The starting design was a 65-residue minibinder of four helices, lying across helices, strands and loops of zebrafish nicotinamide/nicotinic acid mononucleotide adenylyltransferase 2.

Target sequence: MTENTKTHVILLSCGSFNPITKGHIHMFEKAREYLHKTGRFIVIGGIVSPVHDSYGKPGLVPSRHRLTMCQLAVQSSDWIRVDPWECYQDTWQTTCSVLEHHRDLMKRVTGCILSNVNTPSTTPVIGQPQNETSAIYQNTVNKSVAIKFWGKMSESLGKICCVRPHMDRFTFVDENANLGTAMRYEEIELRILLLCGSDLLESFCIPGLWNESDMEVIVGDFGIVVVPRDGADTERIMNHSSVLRKHKDNIIVVKDEIDHPMSIVSSTKSRLALQHGDGHVVDYLSQPVIDYILQSQLYINASG

Starting binder: MSEIEREIRRVYREMVERHGISPAELFLYLVEFGLWLEENSRELFEEFRRSGFLREVIEEIAERA

Predicted complex (target, then binder):
Amino acid sequence: MTENTKTHVILLSCGSFNPITKGHIHMFEKAREYLHKTGRFIVIGGIVSPVHDSYGKPGLVPSRHRLTMCQLAVQSSDWIRVDPWECYQDTWQTTCSVLEHHRDLMKRVTGCILSNVNTPSTTPVIGQPQNETSAIYQNTVNKSVAIKFWGKMSESLGKICCVRPHMDRFTFVDENANLGTAMRYEEIELRILLLCGSDLLESFCIPGLWNESDMEVIVGDFGIVVVPRDGADTERIMNHSSVLRKHKDNIIVVKDEIDHPMSIVSSTKSRLALQHGDGHVVDYLSQPVIDYILQSQLYINASG
Amino acid sequence: MSEIEREIRRVYREMVERHGISPAELFLYLVEFGLWLEENSRELFEEFRRSGFLREVIEEIAERA
């Protein structure tokens, strides 16, 4: 089985999603298509992670709305999901923190081998959402599936609710043996790659915009997949940042032969189209997202 | 194989085969289920994780890709 030698990938996209556009979804699809074509990767999931309200970007609508719009945009996808963890923290989270959160969570639940090996301290369980708001809007389409799945699992657990003896773990007389046992469950290589456009890549070249140690973690420990817009000179961009040059083997630039319609889609253009009543907004946003925006009276101000 | 492990596998297969839900979508729900187990029964969580079931789901996703 040749697929047994491939690296399994979860794509993470962090952004404002104000609102999420067809371009954001297209980036996930193009990245998956390209990674599969290389023969080296299998994409097993995609995560949309909207930024915390305290990010400080002008015109950022509240995360409750952005999370809902994201869920509506991905509801027909069978591999992309919205994760509200970033929005639900007490404080703004760095991109590093979001990446590390997902890596640690996946390692804990799946036992897979993660490419990033820098973390001995794993961690308290923080990955569970504590706000009921995210559960509500995740539940429109995915909730009916989740309720059905949980119902089946809960019924099965009820049938097996016989008393389980308390099994203490076990007799570990040697921490090296315990550590070795845990490593045995990490047979599948799993990576979390940051999915981004050319704008994020360019931002790494802006002095002082990013903490330098954060950039080292993002590109050195995790890696990025870049889906450039038409005309973007990604090689020039990467040569203008020492961190990007140093880790260019961890940067995967999607080669796009023909994709002109999505090059013009952006949240900024979407907000402008909504402000002016431009019927071309259907080229930028999925209809459920448009309906929600109108119903919620979002983006009606000229503050842009 | 424990009885719980057997039931989890049966329900998963039913969802894929009878309800047409993709393994990739169920993987995400199984991750959430694993987190629920961790909060509610460390013992069942460790059984679930040690079963290798999530790794099998990942491989099924890869086979269909």
């Amino acid at each position: 089985m040749t697929e047994n030698t491939k690296t399994h990938v979860i794509l993470l996209s962090c952004g404002s999603f104000n609102p999420i556009t067809k371009g954001h979804i297209h980036m996930f699809e193009k990245a998956r298509e390209y990674l599969h074509k290389t023969g080296r990767f299998i994409v097993i999931g995609g995560i949309v992670s909207p930024v915390h309200d305290s990010y400080g970007k002008p015109g950022l609508v509240p995360s409750r709305h952005r999370l809902t719009m994201c869920q509506l945009a991905v509801q027909s996808s069978d591999w992309i999901r919205v994760d509200p963890w970033e929005c639900y923290q007490d404080t703004w989270q760095t991109t590093c923190s979001v990446l590390e959160h997902h890596r640690d969570l996946m390692k804990r639940v799946t036992g897979c081998i993660l490419s990033n090996v820098n973390t001995p301290s794993t961690t308290p369980v923080i990955g569970q959402p504590q706000n009921e708001t995210s559960a509500i809007y995740q539940n429109t389409v995915n909730k009916s599936v989740a309720i059905k799945f949980w119902g089946k699992m809960s019924e099965s657990l009820g049938k097996i609710c016989c008393v389980r003896p308390h099994m203490d773990r076990f007799t570990f007389v040697d921490e090296n043996a315990n550590l070795g046992t845990a490593m045995r469950y990490e047979e599948i290589e799993l990576r979390i790659l940051l999915l981004c456009g050319s704008d994020l890549l360019e931002s790494f070249c802006i002095p002082g915009l990013w903490n330098e140690s954060d950039m080292e973690v993002i590109v050195g420990d995790f890696g990025i997949v870049v889906v450039p817009r038409d005309g973007a000179d990604t090689e020039r961009i990467m040569n203008h940042s020492s961190v990007l040059r140093k880790h260019k083997d961890n940067i995967i630039v999607v080669k796009d032969e023909i994709d002109h319609p999505m090059s013009i889609v952006s949240s900024t253009k979407s907000r402008l189209a909504l402000q002016h009543g431009d019927g071309h907004v259907v080229d930028y946003l999925s209809q459920p997202v448009i309906d929600y925006i109108l119903q919620s009276q979002l983006y009606i101000n000229a503050s842009g | 194989m424990s009885e719980i492990e057997r039931e989890i596998r049966r329900v998963y297969r039913e969802m894929v085969e009878r309800h047409g839900i993709s393994p990739a979508e169920l993987f995400l729900y199984l991750v959430e289920f694993g987190l629920w187990l961790e909060e509610n029964s460390r013992e069942l969580f460790e059984e679930f994780r040690r079963s290798g079931f999530l790794r099998e789901v990942i491989e099924e996703i890869a086979e269909r890709a």

The binder's first helix followed the target helix carrying Phe149, Met153 and Ile160. Its second reached target Asp78 and Arg81, its third met Arg108 and Val109, and its fourth covered His8 and Ile44. All structures and effects on binding here were computed, not measured, and may be mistaken.

The first round paired L35G+R50E. Binder Leu35, in helix 2, rested on target Leu105 and Val109, while Arg50, in helix 3, grazed target Arg169 and Tyr185. Benchmarked against the start, the variant ranked far higher for predicted binding, and both mutations were kept. Gly35 only brushed the leucine's partners, and Glu50 skimmed target Thr181. Elsewhere, binder His19 and Phe27 gained contacts while Ile4 and Leu26 lost some. Removing bulk may have let helix 2 settle differently, though neither mutation was tested alone.

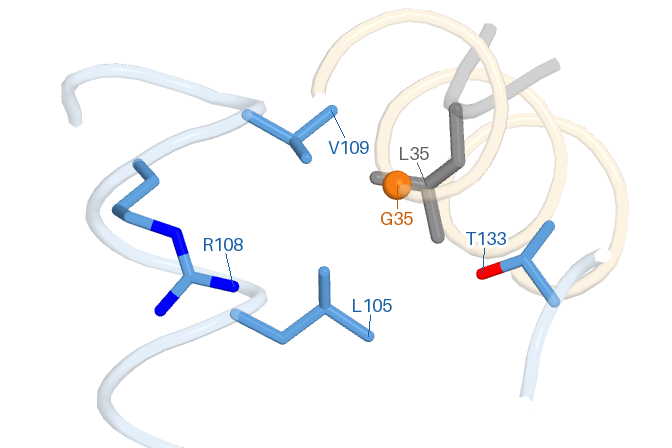
L35G near target Leu105, Arg108 and Val109, with the old side chain gray, the new one orange and target residues blue. Throughout, dashed lines are the polar contacts of just the one model drawn; the text counts only contacts that most of the models share.

Next came I4F+Y29E. Binder Ile4, in helix 1, touched target Ile160, and Tyr29, in helix 2, lay against target Arg81, Val145, Ala146 and Phe149. With this pair, modelled binding rose, and both were carried forward. Phe4 reached target Leu157 as well as Ile160, while Glu29 formed a salt bridge with Arg81 and a hydrogen bond to Trp150. Either the broader hydrophobic contact or the charge pairing could have been responsible.

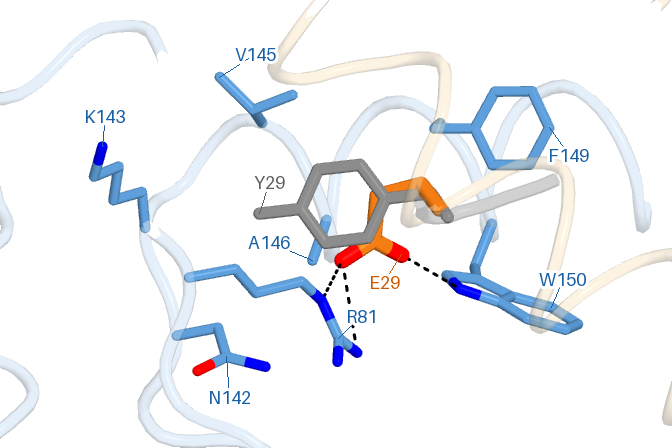
Y29E among target Arg81, Ala146, Phe149 and Trp150.

Round three tried E46K+R55K. Binder Glu46, in helix 3, had no lasting partner. Arg55, in helix 4, leaned on target Cys112 and Ile188 and paired with Glu186. Once both were changed, binding was expected to stay level with the best design so far, so neither was kept. Lys46 found no partner either, and Lys55 traded the salt bridge for a hydrogen bond to the target's Gly111 backbone, perhaps an even exchange.

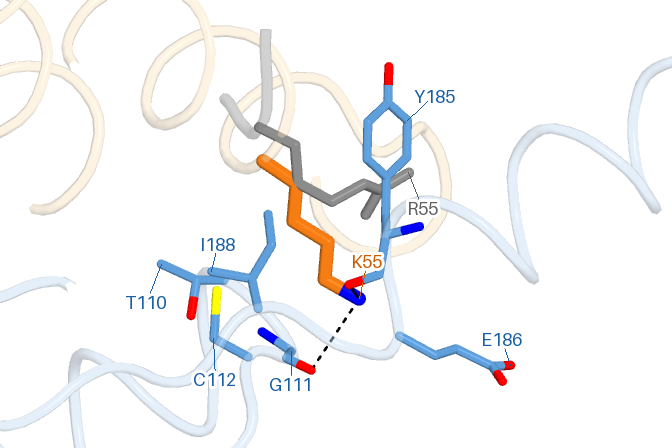
R55K beside target Gly111, Cys112, Glu186 and Ile188.

Round four made E29W, replacing the binder glutamate that engaged target Arg81 and Trp150. The predicted verdict for binding was impairment, and Glu29 stayed. The tryptophan lay against target Arg81, Trp150, Met153 and Leu157, but the binder moved and its Phe4 lost Leu157 and Ile160. This site seemed to suit a compact acid better than a large ring.

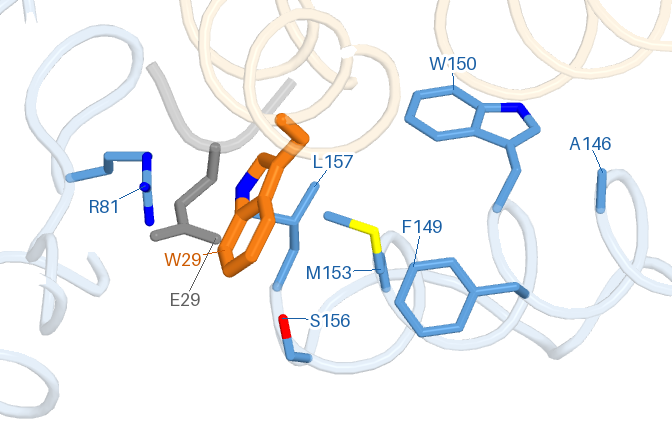
E29W with target Arg81, Trp150, Met153 and Leu157.

Round five turned to helix 4 with I61Y, where binder Ile61 sat on target Ile44. For binding, the mutation was predicted to be severely detrimental, and it was dropped. The binder could no longer be placed reliably, leaving no new contacts to interpret. Possibly the long, polar-tipped ring did not fit where isoleucine had.

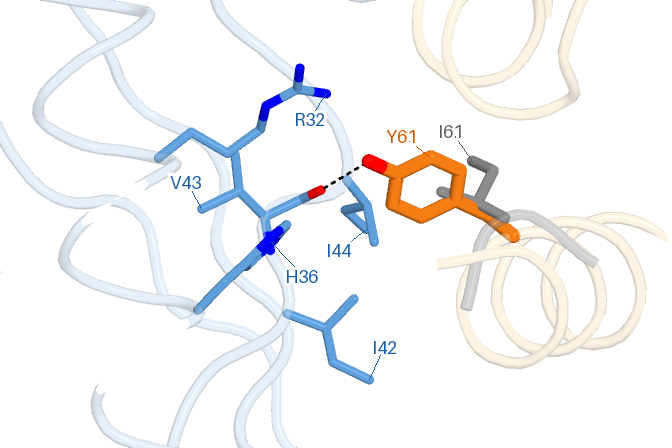
I61Y near target His36, Ile42 and Ile44.

Round six combined G35I+R42E. Binder Gly35 was just within reach of target Leu105 and Val109, and Arg42, in helix 3, had no consistent contact. Against the best design so far, the variant ranked far lower for computed binding and was set aside. Ile35 pressed on target Leu105, Glu42 remained unengaged, and binder Phe48 lost target Val109. Together with the first round, this suggested that position 35 should stay small, although the charge reversal might also have mattered.

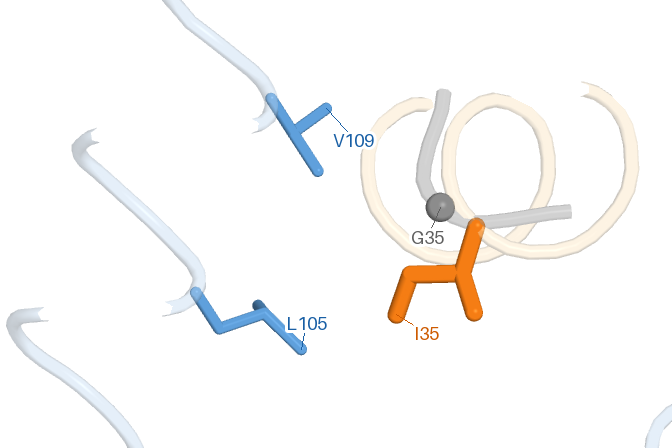
G35I facing target Leu105 and Val109.

Round seven brought E25D+I58H. Binder Glu25, early in helix 2, touched target Asp78, and Ile58, in helix 4, nestled among target His8, Ile44 and Ile188. When the pair was tried, predicted binding dropped steeply, and neither was retained. No trustworthy arrangement of the complex emerged. A polar histidine in a largely hydrophobic patch was a plausible cause, but its effect could not be separated from the aspartate's.

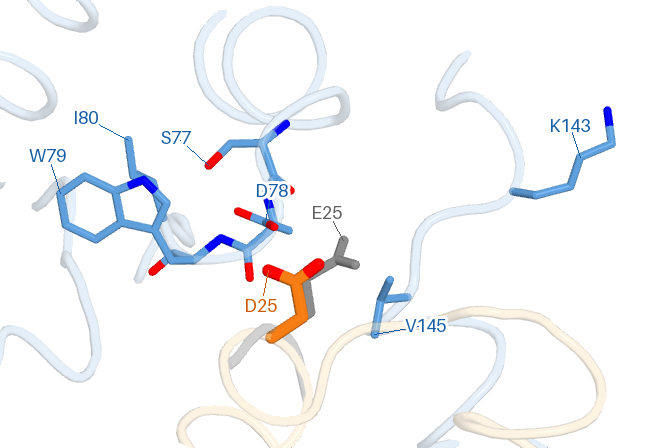
E25D alongside target Ser77, Asp78, Trp79 and Ile80.

Round eight tested I21M+R49Y. Binder Ile21, in the loop after helix 1, contacted target Val145, while Arg49, in helix 3, lightly met target Arg108, Val109 and Tyr185. With both in place, binding was expected to remain about level, and the best design so far stood. Met21 now touched target Lys143, and Tyr49 lay on Val109 and Gly111. The binder shifted, gaining contact with target Trp150 as its Val11 left Lys152 and Met153, so gains and losses may have cancelled.

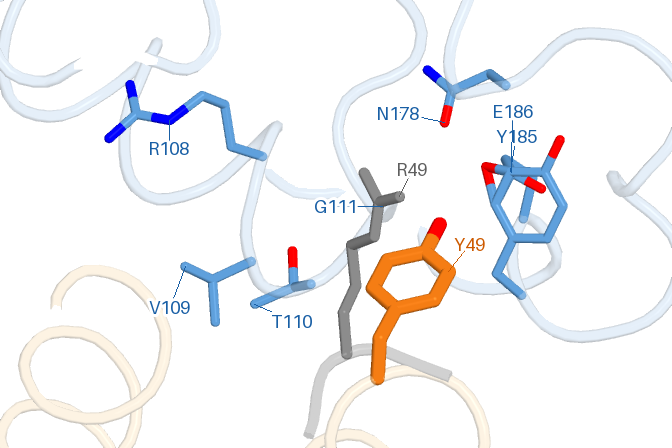
R49Y near target Arg108, Val109, Gly111 and Tyr185.

Round nine made I58W alone, at the binder isoleucine lodged against target His8, Ile44 and Ile188. The computed verdict was a large impairment of binding, so Ile58 remained. Trp58 hydrogen-bonded to target His8 and reached Leu190, but it left Ile44, and the displaced binder lost contacts as far away as helix 1. Since histidine had also appeared in a poorly ranked variant, the patch probably preferred a branched aliphatic side chain to a ring.

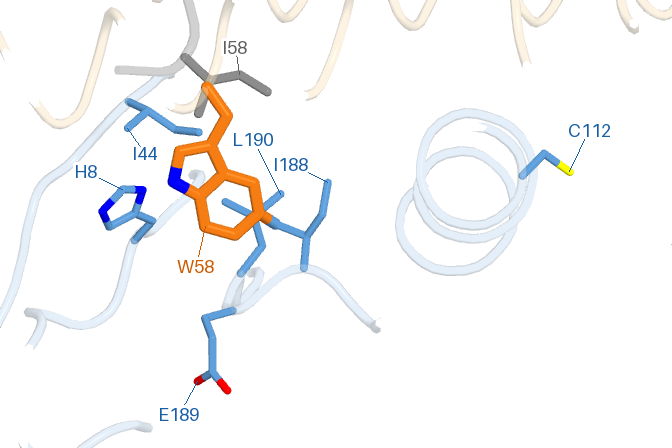
I58W among target His8, Ile44, Ile188 and Leu190.

Round ten reversed a charge with E25K, where binder Glu25 lay against target Asp78. For predicted binding, this was beneficial, and Lys25 joined the best design so far. The lysine hydrogen-bonded to the backbone of target Val74, Ser77 and Ile80 while still touching Asp78, and binder Leu26 regained target Phe149. A lysine amine can donate hydrogen bonds to backbone carbonyls, which a carboxylate cannot, and it likely also relieved repulsion from Asp78.

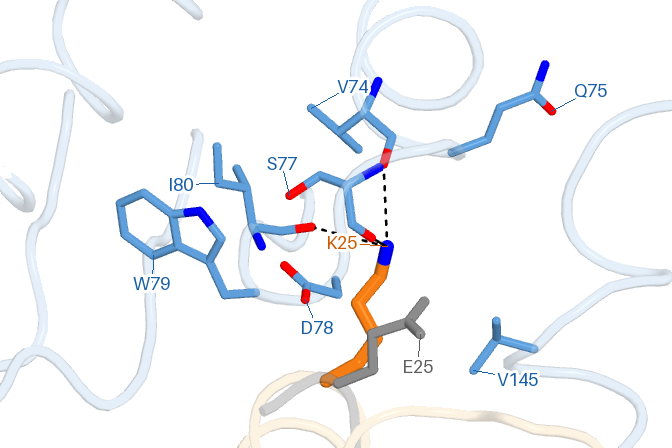
E25K with target Val74, Ser77, Asp78 and Ile80.

Round eleven introduced M15K in helix 1, where binder Met15 stretched across target Lys148, Phe149 and Lys152. Compared with the best design so far, it ranked about equally for modelled binding and was not adopted. The binder repositioned, with Lys15 hydrogen-bonding to target Ser154 and the backbone of Trp150 and Gly151. Binder Phe4 left target Leu157 and met Lys143, Ala146 and Ile147, so helix 1 apparently had another, comparable way to sit.

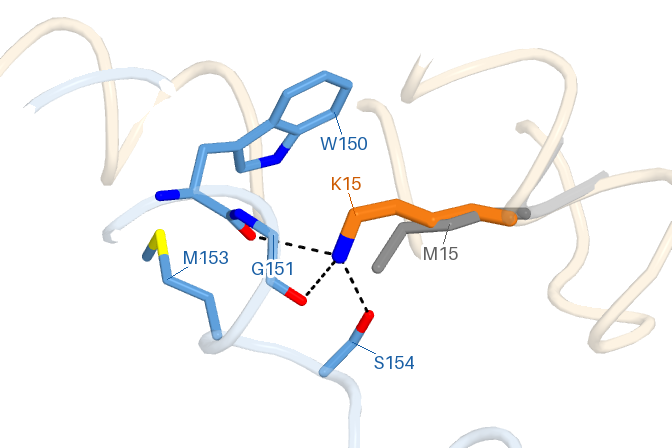
M15K near target Trp150, Gly151 and Ser154, with the old binder laid onto the new pose.

Round twelve joined K25Y+F45Q. Binder Lys25 held the target backbone around Ser77, and Phe45, in helix 3, covered target Arg108 and Val109. With these two, binding fell sharply in the prediction, and both were discarded. In a shifted pose, Tyr25 made a main-chain hydrogen bond with target Asp78 but lacked the lysine's bonds, while Gln45 bonded to the backbone of Arg108 without the ring's packing. Either loss could have been costly.

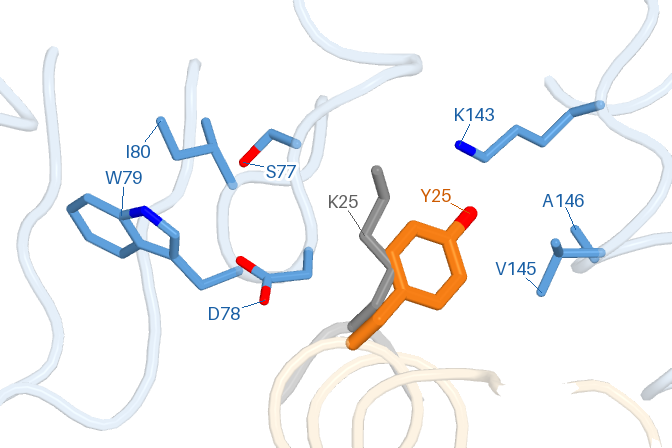
K25Y beside target Asp78, Lys143 and Val145.

Round thirteen tried E39Y+R49D. Binder Glu39, in helix 2, scarcely reached target Ile126, and Arg49 by now rested on target Val109 and Gly111. Once both were replaced, binding was expected to decrease, and the pair was left behind. Tyr39 had no stable partner, Asp49 only grazed target Val109 and Thr181, and the binder moved, losing contacts through Ile8, Glu14 and Phe27. Aspartate may have been too short for a surface that arginine and tyrosine could cover, though it was not tested alone.

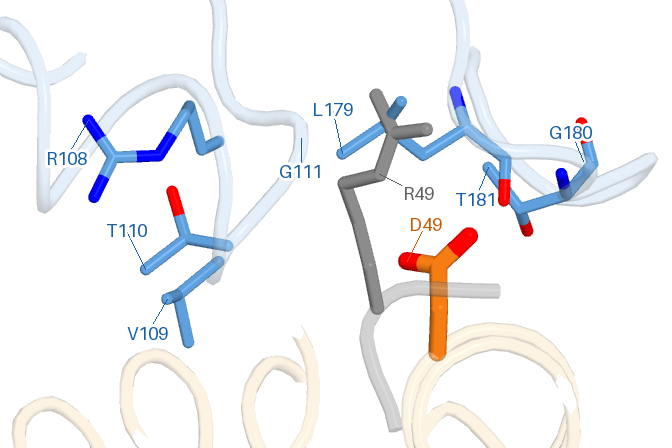
R49D near target Val109, Gly111 and Thr181.

Round fourteen made I61K, again changing the binder isoleucine resting on target Ile44. The predicted verdict was severe impairment of binding, and Ile61 stayed. Lys61 still touched Ile44, but it brought a positive charge close to target Arg32, and binder Leu26 lost target Phe149. Repulsion probably contributed, and together with the tyrosine result, this pointed to a compact, nonpolar side chain here.

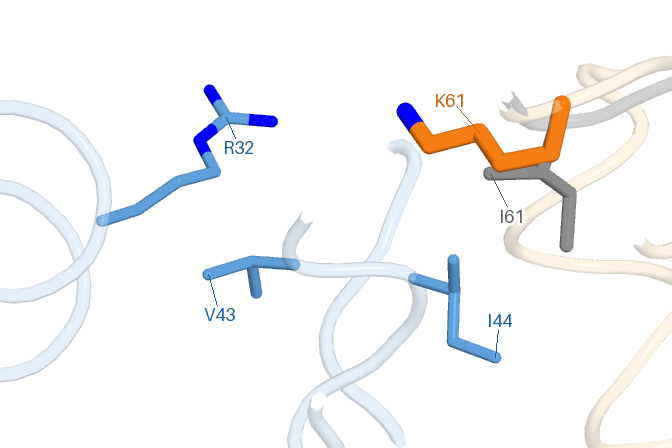
I61K with target Arg32, Val43 and Ile44.

The best design overall was the one from round ten, carrying I4F+E25K+Y29E+L35G+R50E. It ranked far above the start for predicted binding, and its interface was modelled with confidence.

Final binder: MSEFEREIRRVYREMVERHGISPAKLFLELVEFGGWLEENSRELFEEFRESGFLREVIEEIAERA

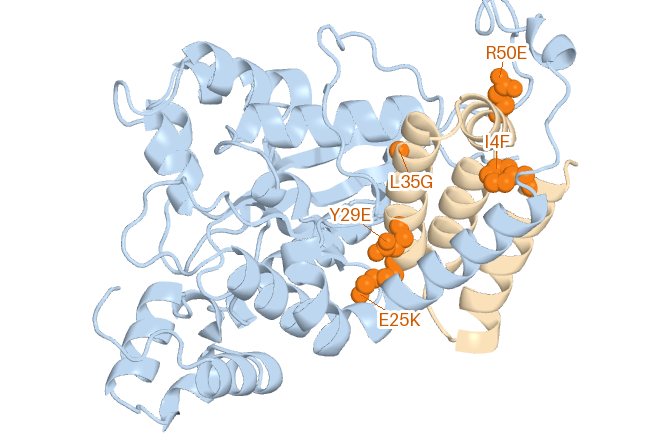
The whole final complex, with the target pale blue, the binder pale orange and side chains that differ from the start as orange spheres.

So what did this target want from a binder? The predictions favored compact, branched hydrophobic residues at binder positions 58 and 61, against target Ile44. In helix 2 they favored lysine at 25, bonding to the target backbone around Asp78, and glutamate at 29, opposite target Arg81. With less certainty, because the mutations came in pairs, they favored glycine at 35 near target Leu105, phenylalanine at 4 on target Leu157 and Ile160, and phenylalanine at 45 with a long side chain at 49 over target Val109.

They argued against large rings at binder positions 29, 58 and 61, positive charge near target Arg32, and probably bulk at position 35. New hydrogen bonds alone were no guarantee: at positions 15 and 58, where they came at the expense of existing packing, predicted binding did not improve.